# Side-chain substitutions in a minibinder against a Pseudoalteromonas S30EA protein

The target was the sigma 54 modulation protein / S30EA ribosomal protein from Pseudoalteromonas, or possibly one domain of it.

Target sequence: MKLNLRMTGKALGSVAKAKISKMISTQLAKYVTNIRKVKVHIDDVPSKLHGTLTQCSIEVLLPGLPSISVKAKGKNLAQAISRAVSNSETVLTQKLY

Starting minibinder, 63 residues: QDEREVIAELIQFLIREIREEGGEPAAREAARLAERNPDNAEVFDKIYDMLIAVMIARRLRRS

The site was largely helical. It combined nonpolar target residues (Ala16, Ile20, Met23, Leu77) with polar ones (Thr26, Gln27, Ser82) and the positively charged Lys19, Lys22 and Lys30, while loops supplied Leu12, Gly13 and Asn76. The binder faced it with helices 1 and 3.

All structures here were modeled, so every effect on binding should be read as a prediction. Each variant was made from, and compared with, the best design so far, called the incumbent.

## 1. p.Val6Met and p.Glu9Ser

In binder helix 1, Val6 rested against target Leu12 and Leu77, and Glu9 against target Asn76. Predicted affinity was lower, and the starting design remained the incumbent. Met6 additionally reached target Ala16 and Ile20, whereas Ser9 left Asn76 and only grazed target Ala78. Methionine may have crowded its niche, or serine may have been too short.

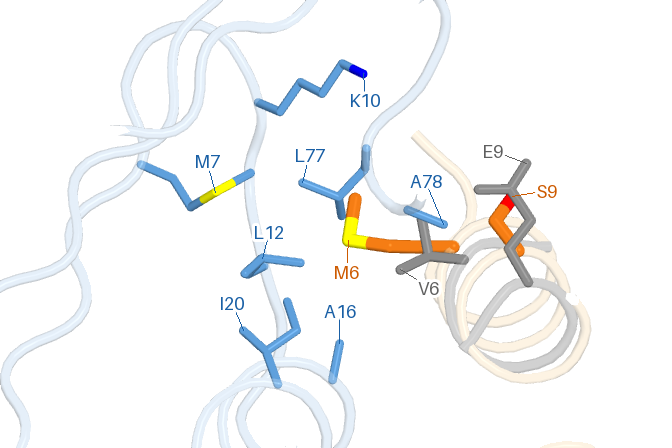
The p.Val6Met and p.Glu9Ser substitutions near target Leu12, Ala16, Ile20 and Leu77, with old side chains gray, new ones orange and target residues blue. The close-ups each come from a single predicted structure, whose polar contacts are dashed; the text follows the consensus of the predictions, so the two can differ.

## 2. p.Leu51Pro

Leu51, in binder helix 3, only brushed target Gln27. The variant ranked far worse and was dropped. Pro51 had no lasting target contact, and binder Glu17 and Glu21 lost their salt bridges to target Lys30. Proline lacks the backbone hydrogen-bond donor that a helix needs, so it probably distorted the scaffold.

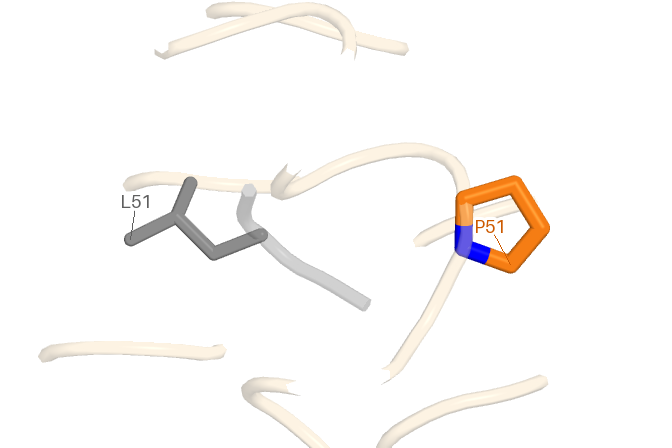
The p.Leu51Pro site, with the old binder superimposed on the new pose and no target residue close enough to draw.

## 3. p.Gln1Tyr and p.Glu3Ile

The binder's terminal Gln1 lightly touched target Lys10, Leu12, Asn76 and Leu77. Glu3, in helix 1, lay against target Gly13 and Ala16 and hydrogen-bonded to the latter's backbone. This variant was a far poorer predicted binder. It could not be placed reliably on the target. Isoleucine's side chain cannot form that hydrogen bond, although either substitution could have been responsible.

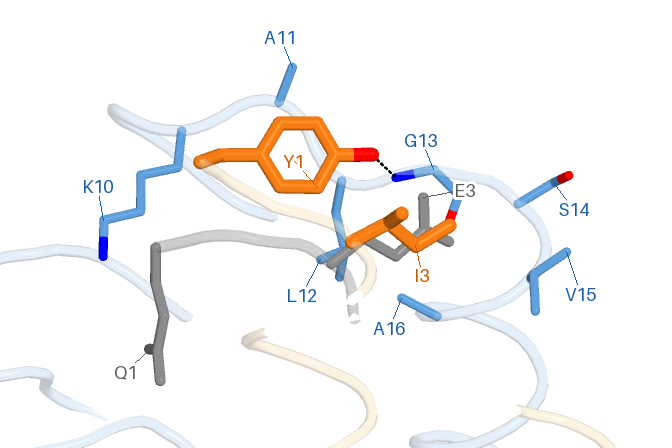
The p.Gln1Tyr and p.Glu3Ile substitutions beside the target stretch from Lys10 to Ala16.

## 4. p.Leu14Lys and p.Met55Trp

Leu14 in helix 1 contacted target Met23, and Met55 in helix 3 lay across target Thr26 and Lys30. The predicted effect was strongly negative, and no dependable binding mode emerged. A charge beside nonpolar Met23 may have been costly, as may a rigid ring in place of flexible methionine.

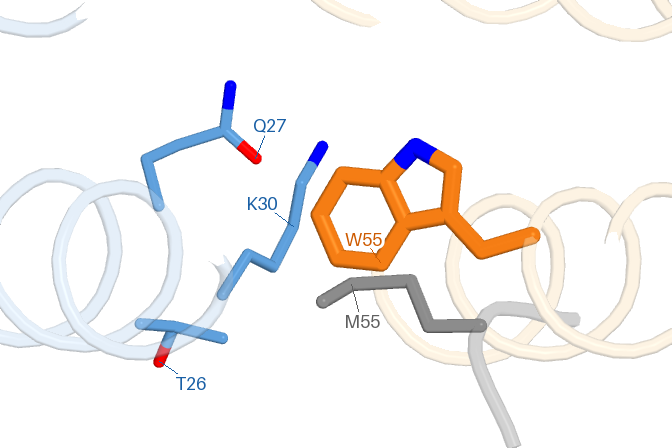
The p.Met55Trp substitution with target Thr26, Gln27 and Lys30.

## 5. p.Val6Ala and p.Phe44Gln

Binder Val6 touched target Leu12 and Leu77, while Phe44 in helix 3 leaned on target Lys19. Predicted affinity was much lower, and the binder's position became uncertain. Both substitutions removed nonpolar surface, which plausibly had helped seat the helices.

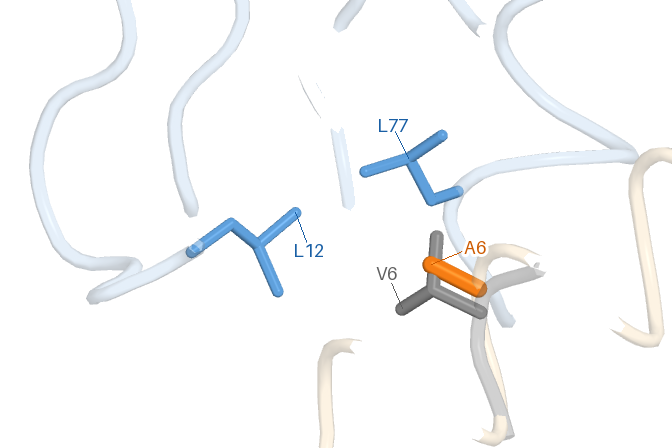
The p.Val6Ala substitution by target Leu12 and Leu77, with the variant overlaid on the earlier design's pose.

## 6. p.Phe13Val and p.Ile52Met

Phe13 in helix 1 contacted target Met23, Gln27 and Ser82, and Ile52 in helix 3 skimmed target Thr26. The variant ranked about the same, so the starting design stayed. Val13 retained only Met23, but Met52 settled against Thr26. Binder Glu3 also gained a hydrogen bond to the target's Gly13 backbone, and binder Arg16 gained one to Ser82. Gains and losses may have canceled.

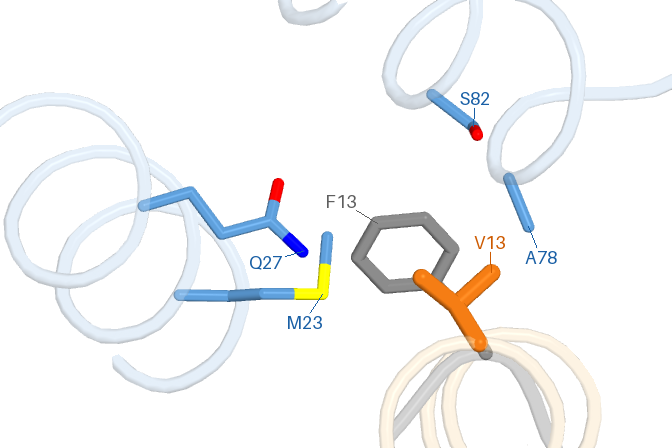
The p.Phe13Val substitution among target Met23, Gln27, Ala78 and Ser82.

## 7. p.Glu17Lys and p.Ala41His

Glu17 in helix 1 touched target Gln27 and formed a salt bridge with target Lys30. Ala41 in helix 3 scarcely reached target Val15 and Lys19. Predicted affinity was higher, making this variant the incumbent.

Lys17 kept the Gln27 contact, and His41 rested against Lys19. Binder Glu3 moved its hydrogen bond from the backbone of target Ala16 to that of Gly13, and binder Asp45 lost its salt bridge to target Lys22. Added packing by histidine may have outweighed the lost ion pairs, but neither substitution was tested alone.

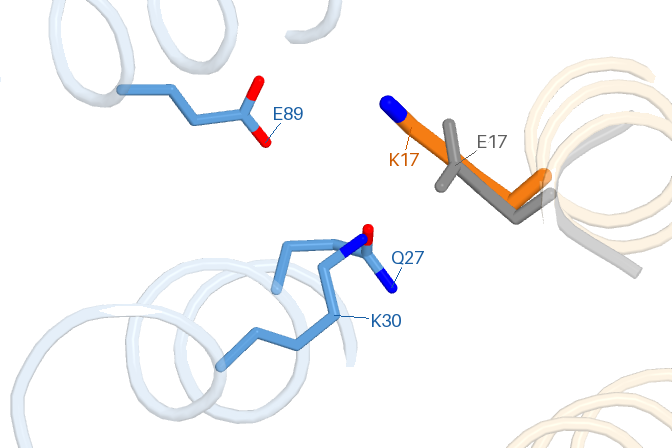
The p.Glu17Lys substitution with target Gln27, Lys30 and Glu89.

## 8. p.Leu10Trp and p.His41Gln

Leu10 in helix 1 nestled against target Ile20 and Met23, and binder His41 against target Lys19. The pair was expected to reduce affinity sharply and was discarded. No trustworthy arrangement of the complex was found. Tryptophan may have been too large for leucine's space, and removing the histidine ring may have contributed.

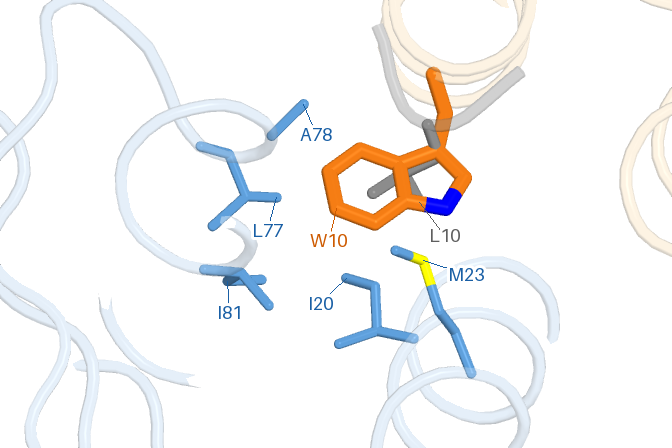
The p.Leu10Trp substitution among target Ile20, Met23, Leu77, Ala78 and Ile81.

## 9. p.Phe44Leu and p.Tyr48Phe

In helix 3, Phe44 covered target Lys19 and Met23, while Tyr48 touched target Lys22 and Thr26 and hydrogen-bonded to the threonine. The variant ranked far worse. Leu44 kept only Lys19, which binder His41 no longer contacted, and Phe48 met Lys22 and Met23 but left Thr26. The smaller side chain at 44, the missing hydroxyl at 48, or both probably loosened this helix's fit.

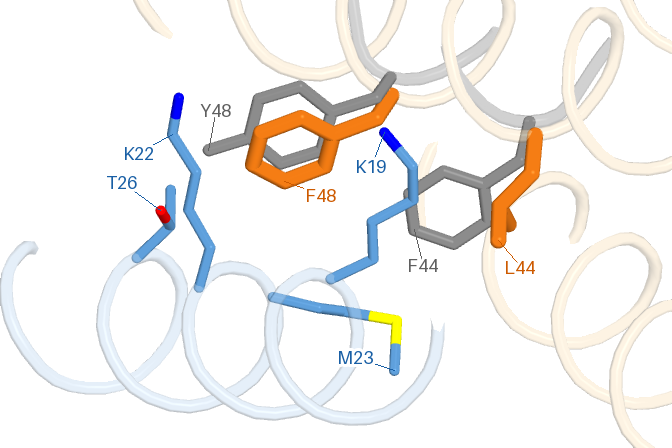
The p.Phe44Leu and p.Tyr48Phe substitutions with target Lys19, Lys22, Met23 and Thr26.

## 10. p.Glu9Asp and p.Phe13Tyr

Binder Glu9 lay against target Asn76, and Phe13 against target Met23 and Ser82. The result was a better predicted binder, which became the incumbent. Asp9 now hydrogen-bonded to Asn76, and Tyr13 kept phenylalanine's partners. The shorter acid may have positioned its carboxylate better, though tyrosine's hydroxyl could also have suited the partly polar surroundings.

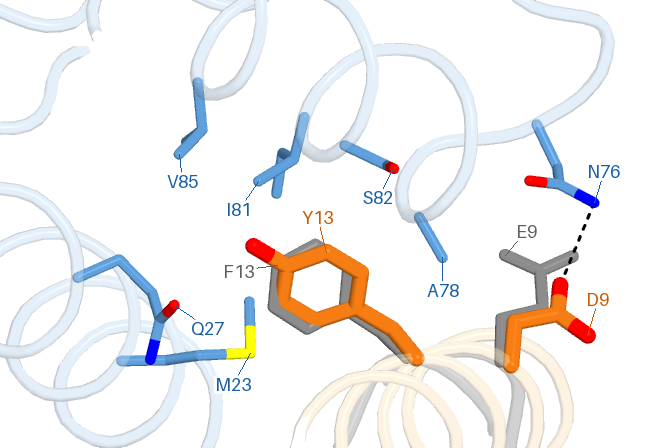
The p.Glu9Asp and p.Phe13Tyr substitutions near target Met23, Gln27, Asn76 and Ser82.

## 11. p.Phe44Trp

Binder Phe44 still covered target Lys19 and Met23. The predicted effect was positive, and tryptophan was carried forward. Trp44 kept the same partners, and its larger ring probably buried more of the methionine and of the lysine's hydrocarbon stem. Elsewhere, binder Gln1 gained a hydrogen bond to the backbone of target Leu77, and binder Arg16 to target Ser82, suggesting a small adjustment in seating.

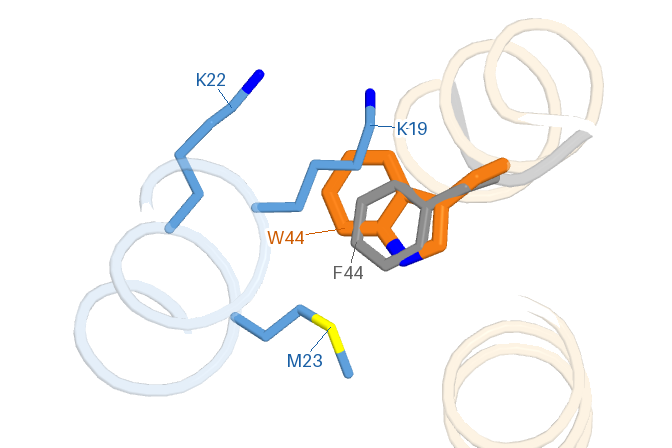
The p.Phe44Trp substitution beside target Lys19, Lys22 and Met23.

## 12. p.Asp45Trp

Asp45 in helix 3 formed a salt bridge with target Lys19. With tryptophan there, predicted affinity was lower, so aspartate stayed. Trp45 lay against target Lys19 and Lys22, while binder His41 gained a hydrogen bond to Lys19 and lost contact with target Ala16. Beside these lysines, a negative charge was apparently worth more than extra packing.

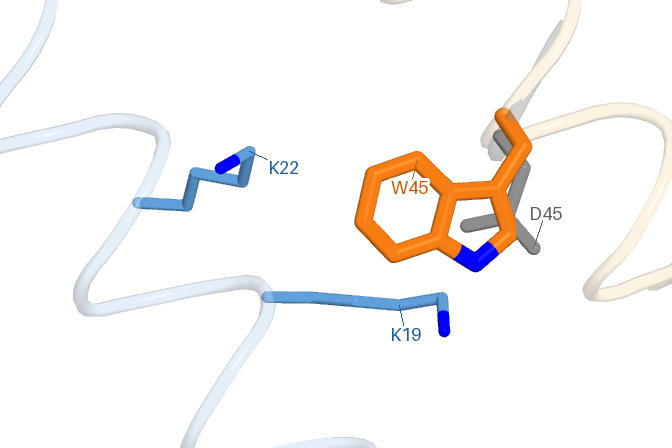
The p.Asp45Trp substitution with target Lys19 and Lys22.

## 13. p.Gln1Arg and p.Lys17Tyr

Binder Gln1 hydrogen-bonded to the backbone of target Leu77, and Lys17 touched target Gln27. The variant ranked far worse than the incumbent. Tyr17 preserved the Gln27 contact, but Arg1 found no stable partner, and binder Leu10 came away from target Ile20. Helix 1 may have shifted through loss of its terminal bond or to accommodate the new ring.

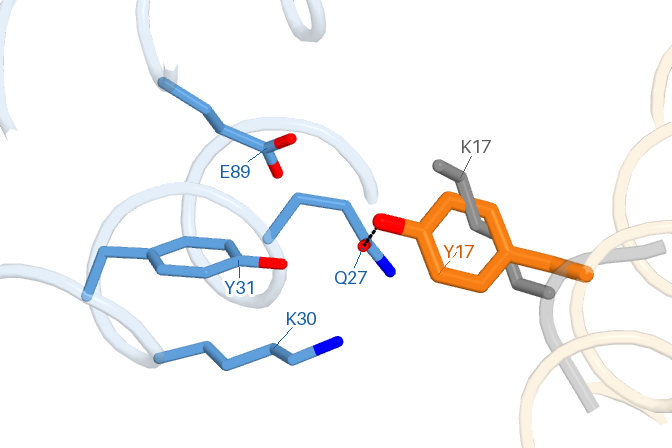
The p.Lys17Tyr substitution near target Gln27, Lys30, Tyr31 and Glu89.

## 14. p.Arg62Gln

Arg62, at the end of helix 3, had no persistent target contact. Predicted affinity was essentially unchanged, and the incumbent was kept. Gln62 did not engage the target either, which likely explained the indifference.

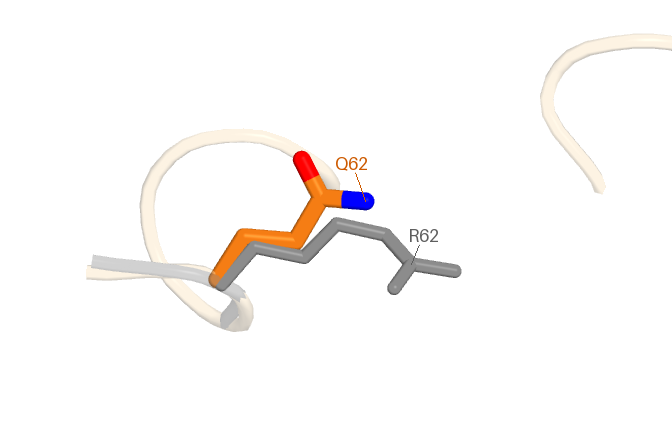
The p.Arg62Gln substitution, with no target residue near enough to show.

## 15. p.Val6Ala and p.Tyr13Phe

Binder Val6 spanned target Leu12 and Leu77, and Tyr13 contacted target Met23 and Ser82. Together the substitutions were expected to reduce affinity greatly. Ala6 reached only Leu12, while Phe13 kept tyrosine's partners and added target Ile81. Despite some new packing by binder Ile7 and Asp9, the hydrogen bonds from binder Gln1 and Arg16 disappeared. As in variant 5, alanine may have been too small, but it was never tested alone.

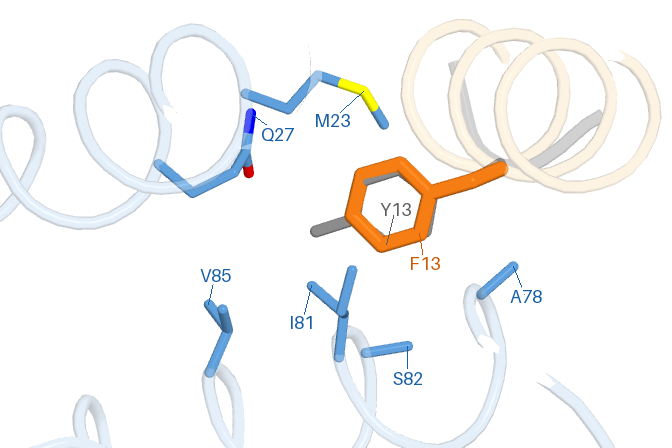
The p.Tyr13Phe substitution among target Met23, Gln27, Ile81 and Ser82.

## 16. p.Arg16Gln and p.Tyr48Ser

Arg16 in helix 1 hydrogen-bonded to target Ser82. Binder Tyr48 leaned on target Lys22 and hydrogen-bonded to target Thr26. The variant was a much poorer predicted binder. Neither new residue held a target contact, probably because both were too short. Binder Lys17 also left target Gln27 and sat near target Lys30, where the like charges may have repelled.

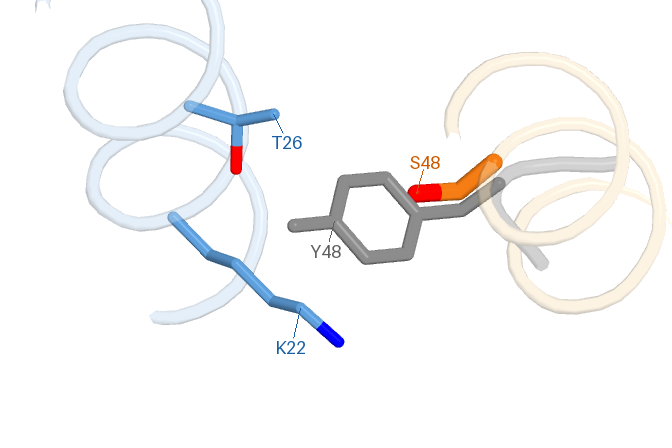
The p.Tyr48Ser substitution with target Lys22 and Thr26.

## 17. p.Gln1Arg and p.His41Arg

Binder Gln1 bonded to the target's Leu77 backbone, and His41 rested on target Ala16 and Lys19. The predicted effect was strongly negative, leaving the incumbent in place. Arg1 again lacked a steady partner, and Arg41 lay against target Val15 instead of histidine's partners. The lost contacts, or added positive charge near a lysine-rich surface, could have been responsible.

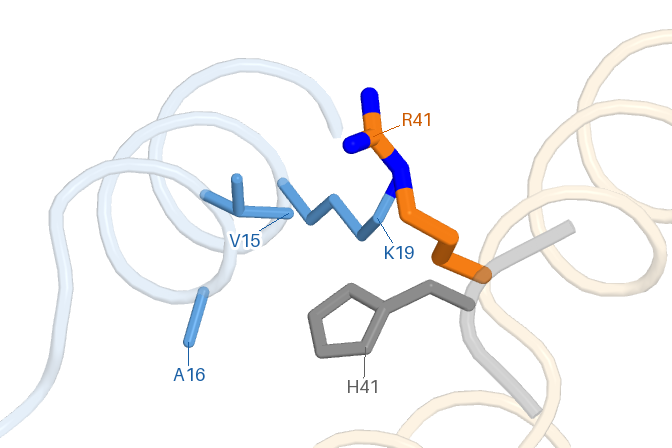
The p.His41Arg substitution beside target Val15, Ala16 and Lys19.

## What the predictions favored

The best design was variant 11, which carried p.Glu9Asp, p.Phe13Tyr, p.Glu17Lys, p.Ala41His and p.Phe44Trp. It ranked far better than the start, and its interface was modeled with confidence.

Final sequence: QDEREVIADLIQYLIRKIREEGGEPAAREAARLAERNPDNHEVWDKIYDMLIAVMIARRLRRS

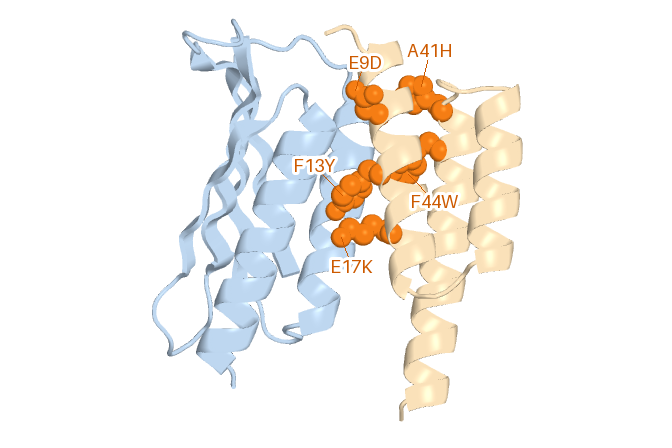
The whole final complex, with the target pale blue, the binder pale orange and side chains that differ from the start as orange spheres.

On binder helix 1, the predictions favored medium-sized aliphatic residues (Val6, Leu10 and Leu14) over the target's Leu12, Ile20, Met23 and Leu77. Hydrogen bonds bordered this patch, from binder Gln1 and Glu3 to the target backbone, from Asp9 to target Asn76, and from Arg16 to target Ser82. Binder Tyr13 and Lys17 added packing against target Met23 and Gln27, respectively, and binder Glu21 paired with target Lys30.

On helix 3, they favored rings along the target's Lys19 and Lys22: His41, Trp44 and Tyr48, whose hydroxyl could also reach target Thr26. Binder Met55 covered target Thr26 and Lys30. The clearest evidence supported a large aromatic at position 44 and an acid at 45, since those positions were changed singly. Most other preferences came from paired substitutions and were less certain.

The predictions argued against proline within helix 3 and against trading the charge at 45 for bulk. More tentatively, they disfavored shrinking binder positions 6, 44 or 48, placing a bulky ring at 10 or a charge at 14, and removing the hydrogen bonds around the nonpolar patch.